Student: The target is a DUF6074 family protein from an unclassified Mesorhizobium. Its helices set charged side chains beside greasy ones, so how does a nanobody satisfy both kinds at one site?

The target sequence is: MCIPLYRQRRIVSVVAEALSSKDGEHANRFLRQTARNLLRQLVASGVAVETAEEEVRMLLYVVLGEMQRNSVGGRK

The starting nanobody is: EVQLVESGGGLVQPGRSLTLSCAASGFTVSTYVMGWYRQAPGKQRELVAAINNRVTYYADSVKGRFTISRDNAKNSIYLQMNSLRPEDTALYYCAAQPADSINNYWGQGTQVTVSS

In silico complex, binder last:
């Protein structure tokens, strides 16, 4: 049984690295596409839709947190 | 208007506990991903814990010691911090992320200092 996506540090790191190489609009489009693809994969594997949605949203939240830790200047 | 107001910070001795609170207004906490970040002097801001309707997340450095929780009736989230260590010293921020945005709303922060 796989652990949840947001706890898989390799996935978090890969997504964060890919995101850090993109500018604002490219980053937004990448995040939306990634979320959509992961949601489809989870649902196809049998995860209930509402649970899959929450797991994907948490993954993105964790990815953004990792980017703030790795980047210069977290701001208010 | 979205507002997040943190409270509960203070000076505590190592090994003690502290509970942080974040009162939200202008939105319903159950519709956002809610989280706690911290920023120690000279360090980058880091995500400590997060909660949504199904799942919780904890950074490895706090797992087993900190607990995030949500009270929908009070439109608030909390961070229970047990077994505090000097390295937990930081300004703690409440953060809220809407479902359709990568931008967080931030509170002003509450200081936690763990020292003998």
């Amino acid at each position: 049984m796989c652990i949840p996506l947001y706890r898989q540090r390799r996935i978090v790191s890969v997504v964060a690295e890919a995101l850090s190489s993109k500018d604002g609009e490219h980053a937004n489009r990448f995040l939306r596409q990634t979320a959509r693809n992961l949601l489809r994969q989870l649902v196809a594997s049998g995860v209930a839709v509402e649970t899959a949605e929450e797991e994907v949203r948490m993954l993105l939240y964790v990815v953004l947190g990792e980017m703030q830790r790795n980047s210069v200047g977290g701001r208010k | 208007e979205v507002q997040l107001v943190e409270s509960g910070g203070g000076l505590v001795q190592p090994g003690r506990s502290l509970t942080l609170s974040c009162a939200a207004s202008g939105f319903t906490v159950s519709t956002y991903v809610m989280g706690w970040y911290r920023q120690a002097p000279g360090k980058q801001r880091e995500l400590v814990a997060a909660i949504n309707n199904r799942v919780t997340y904890y950074a490895d450095s706090v797992k087993g010691r900190f607990t995030i929780s949500r009270d929908n009736a009070k439109n608030s989230i909390y961070l229970q911090m047990n077994s505090l260590r000097p390295e937990d010293t930081a300004l703690y921020y409440c953060a809220a992320q809407p479902a359709d945005s990568i931008n967080n709303y931030w509170g002003q922060g509450t200081q936690v200092t763990v020292s003998s």

Tutor: Position by position. All structures and binding outcomes here are computed predictions, not laboratory measurements. Numbering runs sequentially along each chain rather than by an antibody scheme.

At the start, binder V33, Y37, L47, A50 and Q97 gather around target Y61. The binder's CDR2 loop lies over target E54 and M58, while I102 in CDR3 meets target L64.

Student: Can I order I to V at position 102 without worrying about losing binding?

Tutor: Yes, predicted binding holds steady. Valine is one carbon smaller than isoleucine but rests against target L64 just as isoleucine does, so that carbon seems to add little here. The starting design remains the running best.

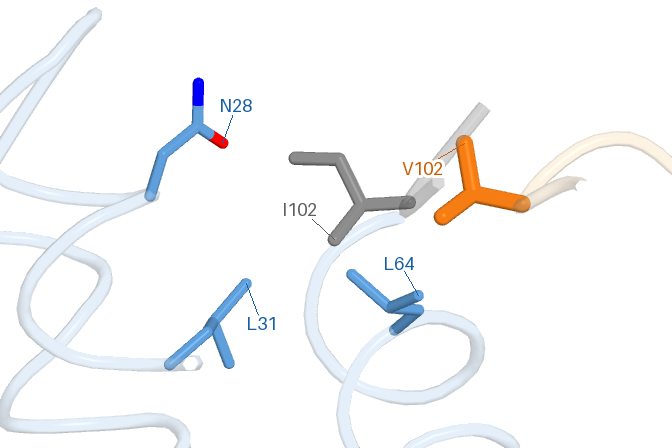
I to V at position 102 near target N28, L31 and L64, with the old side chain gray, the new one orange and target residues blue. Dashes in these pictures mark polar contacts in a single prediction; the text follows the consensus of the predictions, so the two can differ.

Student: Is binding lower or higher after D to Y at position 100?

Tutor: Higher, by prediction. The aspartate in CDR3 has no lasting contact with the target, whereas tyrosine lies against target A35 and L60. Its ring probably covers nonpolar surface that a short, charged side chain cannot use.

Elsewhere, binder Y37 gains a hydrogen bond to the backbone of target G65 and a contact with target Q68. The backbone of binder N53 bonds to target E54, while that of binder T56 releases target Y6. Y100 is carried forward.

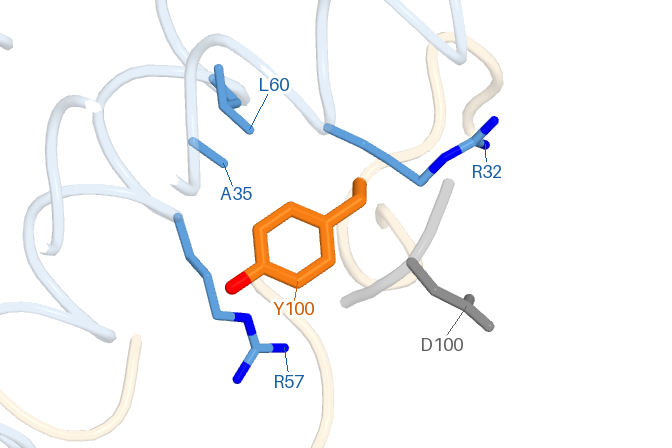
D to Y at position 100, with the old binder laid onto the new pose, near target R32, A35, R57 and L60.

Student: Is the variant with N to Y at position 52 better than, worse than or the same as the running best?

Tutor: Better, in the prediction. This CDR2 asparagine hydrogen-bonds to the side chain and backbone of target E54 and touches target M58. Tyrosine instead stretches along target E53, E54 and R57, hydrogen-bonding to E53 and R57. A ring with a polar tip plausibly suits these residues, whose charges sit on carbon stems.

Target E54 also finds new partners, a salt bridge with binder R54 and a side-chain hydrogen bond from binder N53, although a few other contacts lapse. Y52 joins the running best.

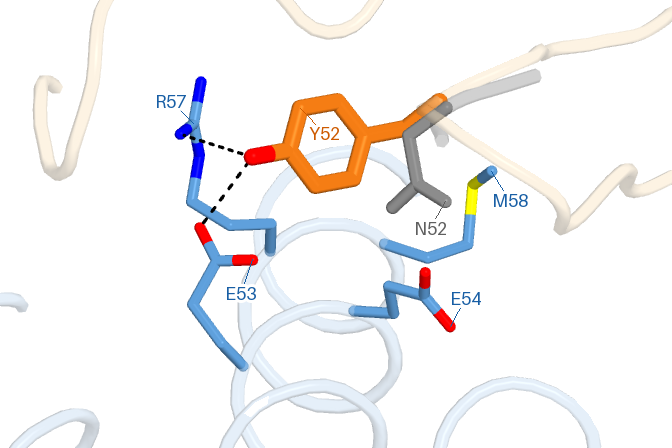
N to Y at position 52, beside target E53, E54, R57 and M58.

Student: Would the nanobody bind better or worse after I to F at position 102?

Tutor: Neither; it is expected to be similar. In the running best, binder I102 now touches target A27, L31 and L64, and its backbone bonds to target N28. Phenylalanine reaches target L19 and M67 but gives up A27 and the N28 bond. The exchange appears to be even, and I102 stays.

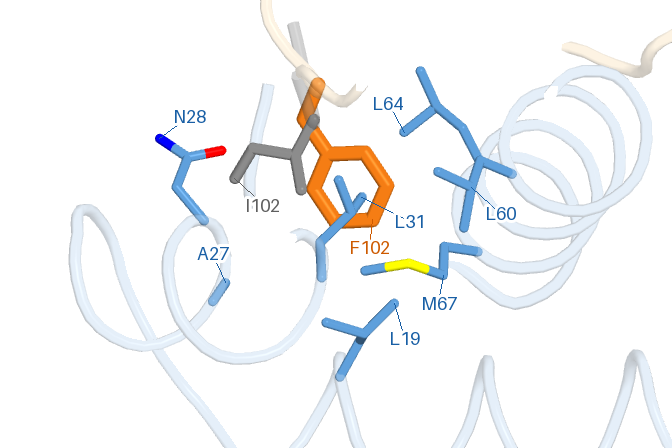
I to F at position 102, among target L19, A27, N28, L31, L60, L64 and M67.

Student: Can I make I to L at position 102 without losing binding?

Tutor: Yes, binding is predicted to improve. Leucine keeps isoleucine's contacts with target A27 and L31 and adds L19 and M67, at the cost of L64 and the N28 bond. Phenylalanine also reaches L19 and M67, so those contacts alone cannot explain the gain. Leucine branches farther from the backbone than isoleucine and may fit this greasy patch more comfortably, reaching L19 without leaving A27. L102 is kept.

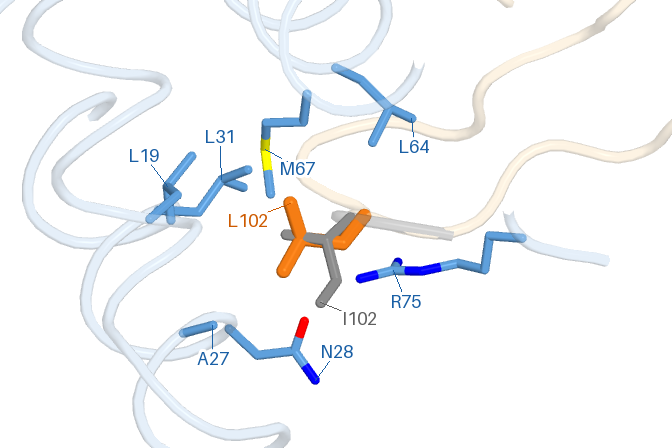
I to L at position 102, with target residues including L19, A27, L31, L64 and M67.

Student: Does binding end up lower or higher after R to D at position 54?

Tutor: Lower, as modelled. Binder R54 forms a salt bridge with target E54 and a hydrogen bond to target T51. Aspartate holds on to neither, and it brings a negative charge toward an acidic part of the target. Losing the charge pair is a likely cause, and R54 stays.

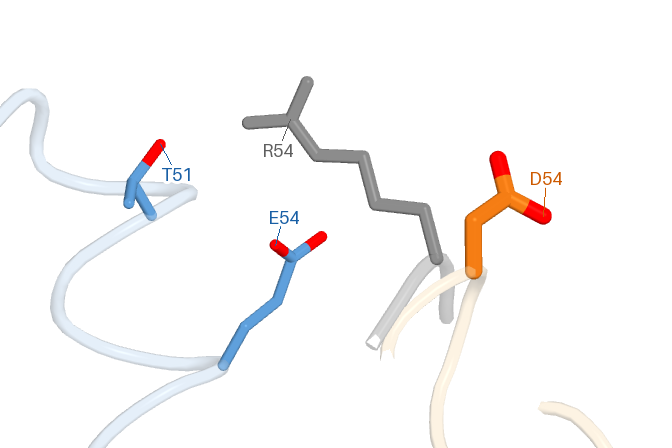
R to D at position 54, near target T51 and E54.

Student: How does Y to L at position 52 compare with the running best: better, worse or the same?

Tutor: Worse, by prediction. Leucine still leans on target E54 and R57, but it loses touch with target E53 and cannot make either of tyrosine's hydrogen bonds. The salt bridge from binder R54 disappears too. Nonpolar bulk alone seems insufficient among these charges, so Y52 remains.

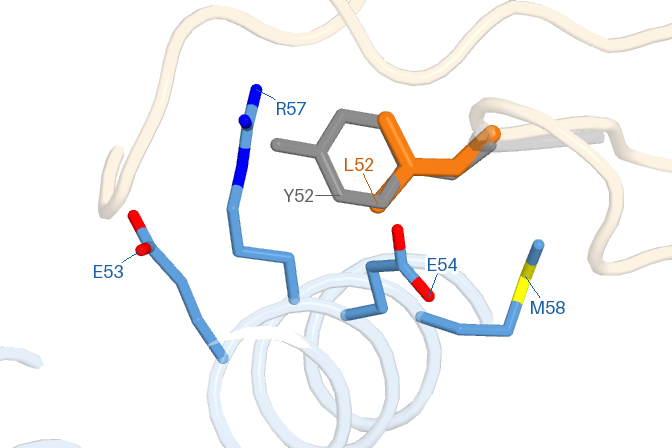
Y to L at position 52, beside target E53, E54, R57 and M58.

Student: Would it bind better or worse after Y to R at position 100?

Tutor: Far worse, the prediction says. In the running best, the tyrosine sits against target A35, R57 and L60, while arginine finds no stable partner. Backbone hydrogen bonds from binder T31 to target R57 and from binder G35 to target Y61 also go, though other bonds to those target residues form. A positive charge probably suits neither the nonpolar patch nor the neighbouring target R57. Y100 stays.

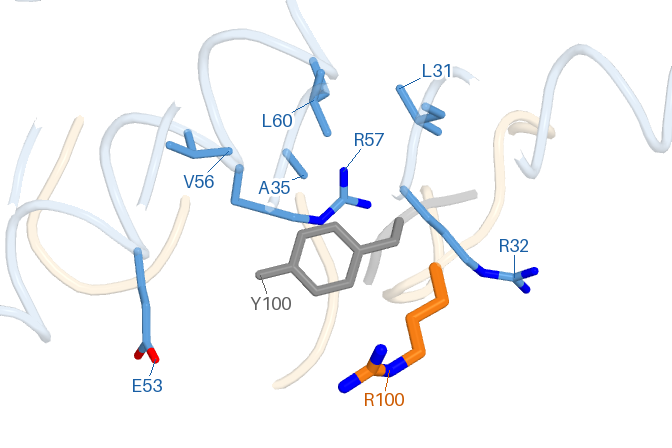
Y to R at position 100, with target residues including R32, A35, R57 and L60.

Student: Could I order R to Y at position 54 and keep the binding?

Tutor: No, predicted binding drops. Tyrosine only grazes target E54, replacing neither arginine's salt bridge there nor its hydrogen bond to target T51. Since a large neutral residue falls short as well as aspartate, the positive charge appears useful in itself. The running best is unchanged.

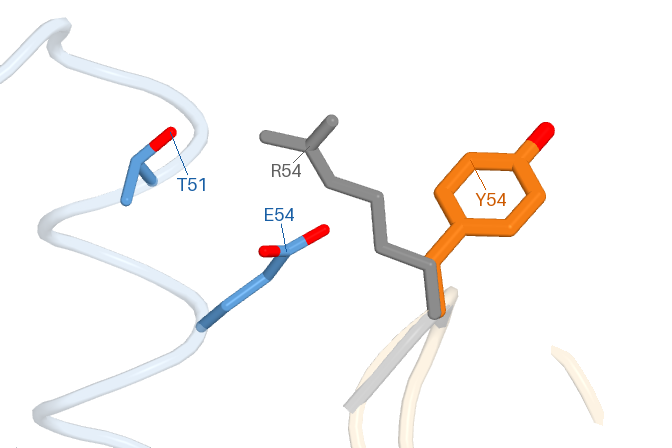
R to Y at position 54, near target T51 and E54.

Student: Is binding lower or higher with N to L at position 104?

Tutor: Higher, as computed. This CDR3 asparagine merely brushes target Y61 and L64. Leucine, similar in size but nonpolar, settles against L64. Binder Q97 also regains contact with that target leucine while losing a hydrogen bond to the backbone of target Y61, and binder L102 slips off target M67. Better burial of L64 plausibly outweighs those losses. L104 joins Y52, Y100 and L102 in the running best.

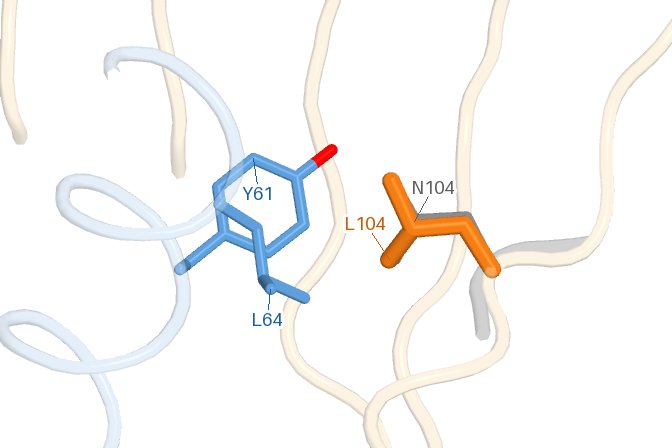
N to L at position 104, beside target Y61 and L64.

Student: Is Y to N at position 52 better, worse or the same against that design?

Tutor: Worse, in the prediction. The restored asparagine recovers its hydrogen bonds to target E54 and its contact with target M58, but gives up tyrosine's bonds to target E53 and R57. The preference for tyrosine therefore survives the later mutations in CDR3, and Y52 is retained.

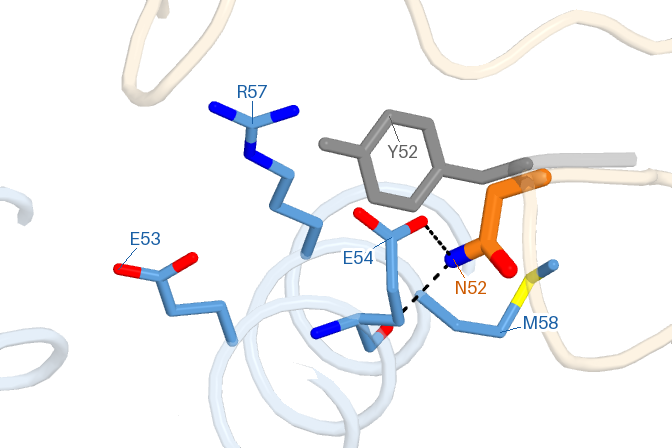
Y to N at position 52, near target E53, E54, R57 and M58.

Student: Would the nanobody bind better or worse after Y to D at position 52?

Tutor: Far worse, as modelled. Aspartate makes a salt bridge with target R57 but loses tyrosine's broad contact with target E53, E54 and R57. Binder T31 also loses its backbone bond to that arginine. The two target glutamates may repel the new negative charge, so judge a salt bridge together with its surroundings. Y52 stays.

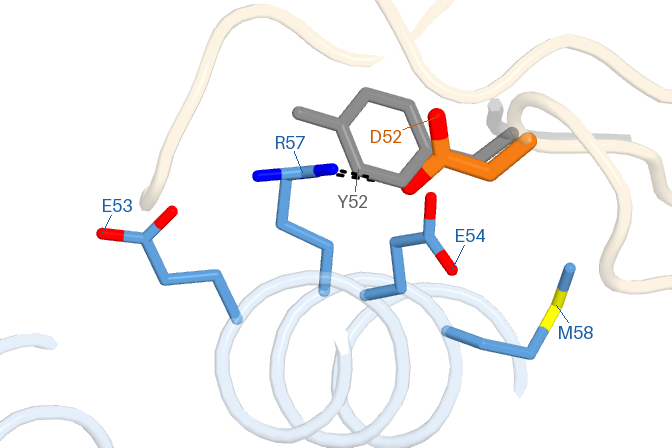
Y to D at position 52, among target E53, E54, R57 and M58.

Student: Can I order R to P at position 54 without risking binding?

Tutor: No, binding is expected to fall. Proline touches target E54 but cannot form arginine's salt bridge. Binder Y52 also lets go of target E53, and binder N53 loses its hydrogen bond to target E54. Besides removing the charge, proline restricts the backbone and may shift its neighbours in the loop. R54 is kept.

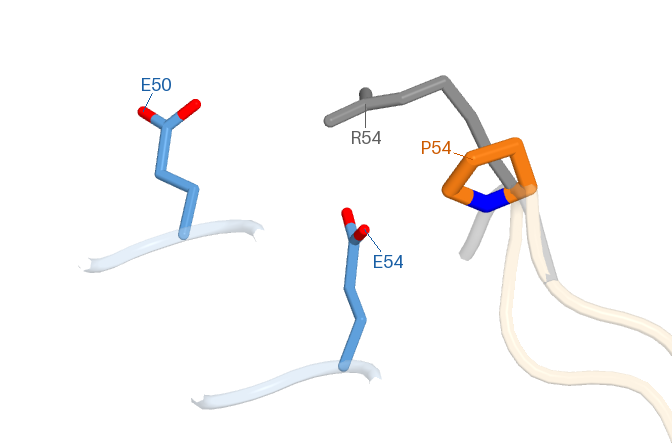
R to P at position 54, near target E50 and E54.

Student: Is binding lower or higher after L to M at position 102?

Tutor: Neither; the prediction is essentially the same. Methionine preserves leucine's current contacts with target L19, A27, N28 and L31 and adds L64. Its greater flexibility may offset the added contact, though the contacts alone do not settle that. L102 stays.

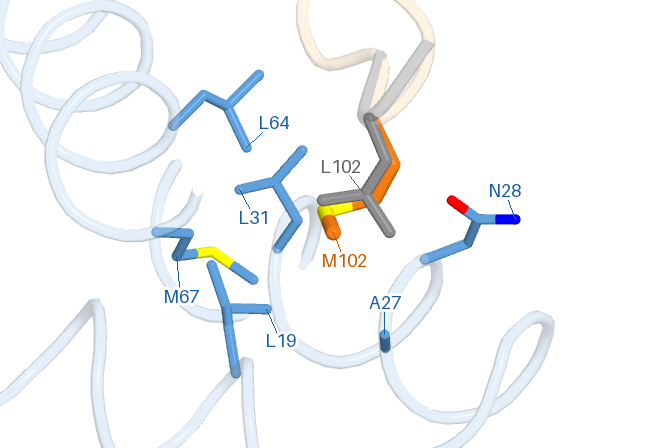
L to M at position 102, among target L19, A27, N28, L31, L64 and M67.

Student: Does N to V at position 53 come out better than, worse than or the same as the running best?

Tutor: About the same, by prediction. Valine stays against target E54 without asparagine's hydrogen bond. Meanwhile binder L104 picks up target Y61, and binder K63 no longer sits close to the like charge of target R7. Either the bond matters little or these shifts compensate. N53 remains.

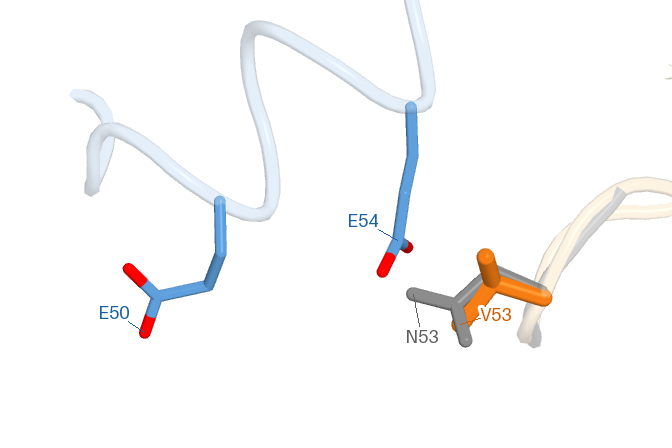
N to V at position 53, beside target E50 and E54.

Student: Would it bind better or worse after G to M at position 35?

Tutor: Far worse, according to the prediction. The backbone of binder G35 hydrogen-bonds to target Y61. With methionine, the nanobody cannot be placed reliably on the target, so there are no new contacts to interpret. One possibility is that glycine, having no side chain, leaves room for the Y61 ring, and methionine fills that room. G35 stays.

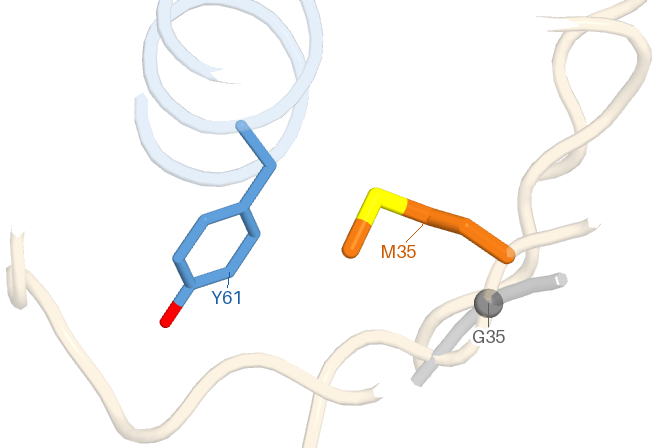
G to M at position 35, next to target Y61.

Student: Which design is best overall?

Tutor: The one carrying N to Y at position 52, D to Y at position 100, I to L at position 102 and N to L at position 104. It is predicted to bind far better than the start, and its interface is modelled with confidence.

Its sequence is: EVQLVESGGGLVQPGRSLTLSCAASGFTVSTYVMGWYRQAPGKQRELVAAIYNRVTYYADSVKGRFTISRDNAKNSIYLQMNSLRPEDTALYYCAAQPAYSLNLYWGQGTQVTVSS

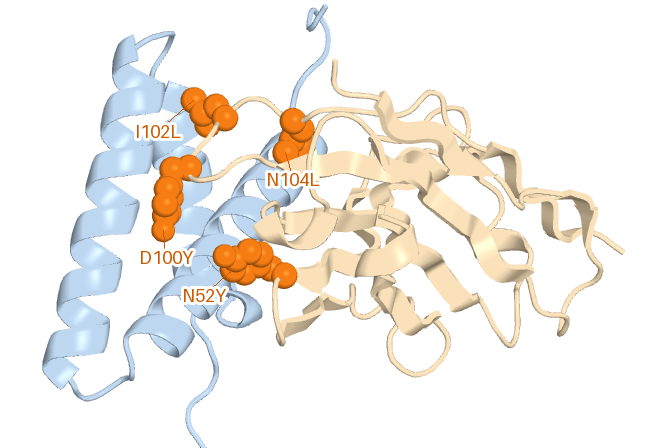
The whole final complex, with the target pale blue, the binder pale orange and side chains that differ from the start as orange spheres.

Student: So what does this target want from a binder?

Tutor: The predictions favor room for target Y61, with glycine at binder position 35. Binder V33, Y37, L47, A50 and Q97 surround that ring, although no trial varies them.

In CDR2, they favor tyrosine at 52 to span target E53 and R57, and arginine at 54 to pair with target E54. Binder position 53 accepts asparagine or valine. In CDR3, they favor covering nonpolar surface: tyrosine at 100 over target A35 and L60, leucine or methionine at 102 against target L19, A27 and L31, and leucine at 104 on target L64.

They disfavor removing the positive charge at binder position 54 or trading the tyrosine at 52 for something smaller. The largest predicted losses come from aspartate at 52, arginine at 100 and methionine at 35.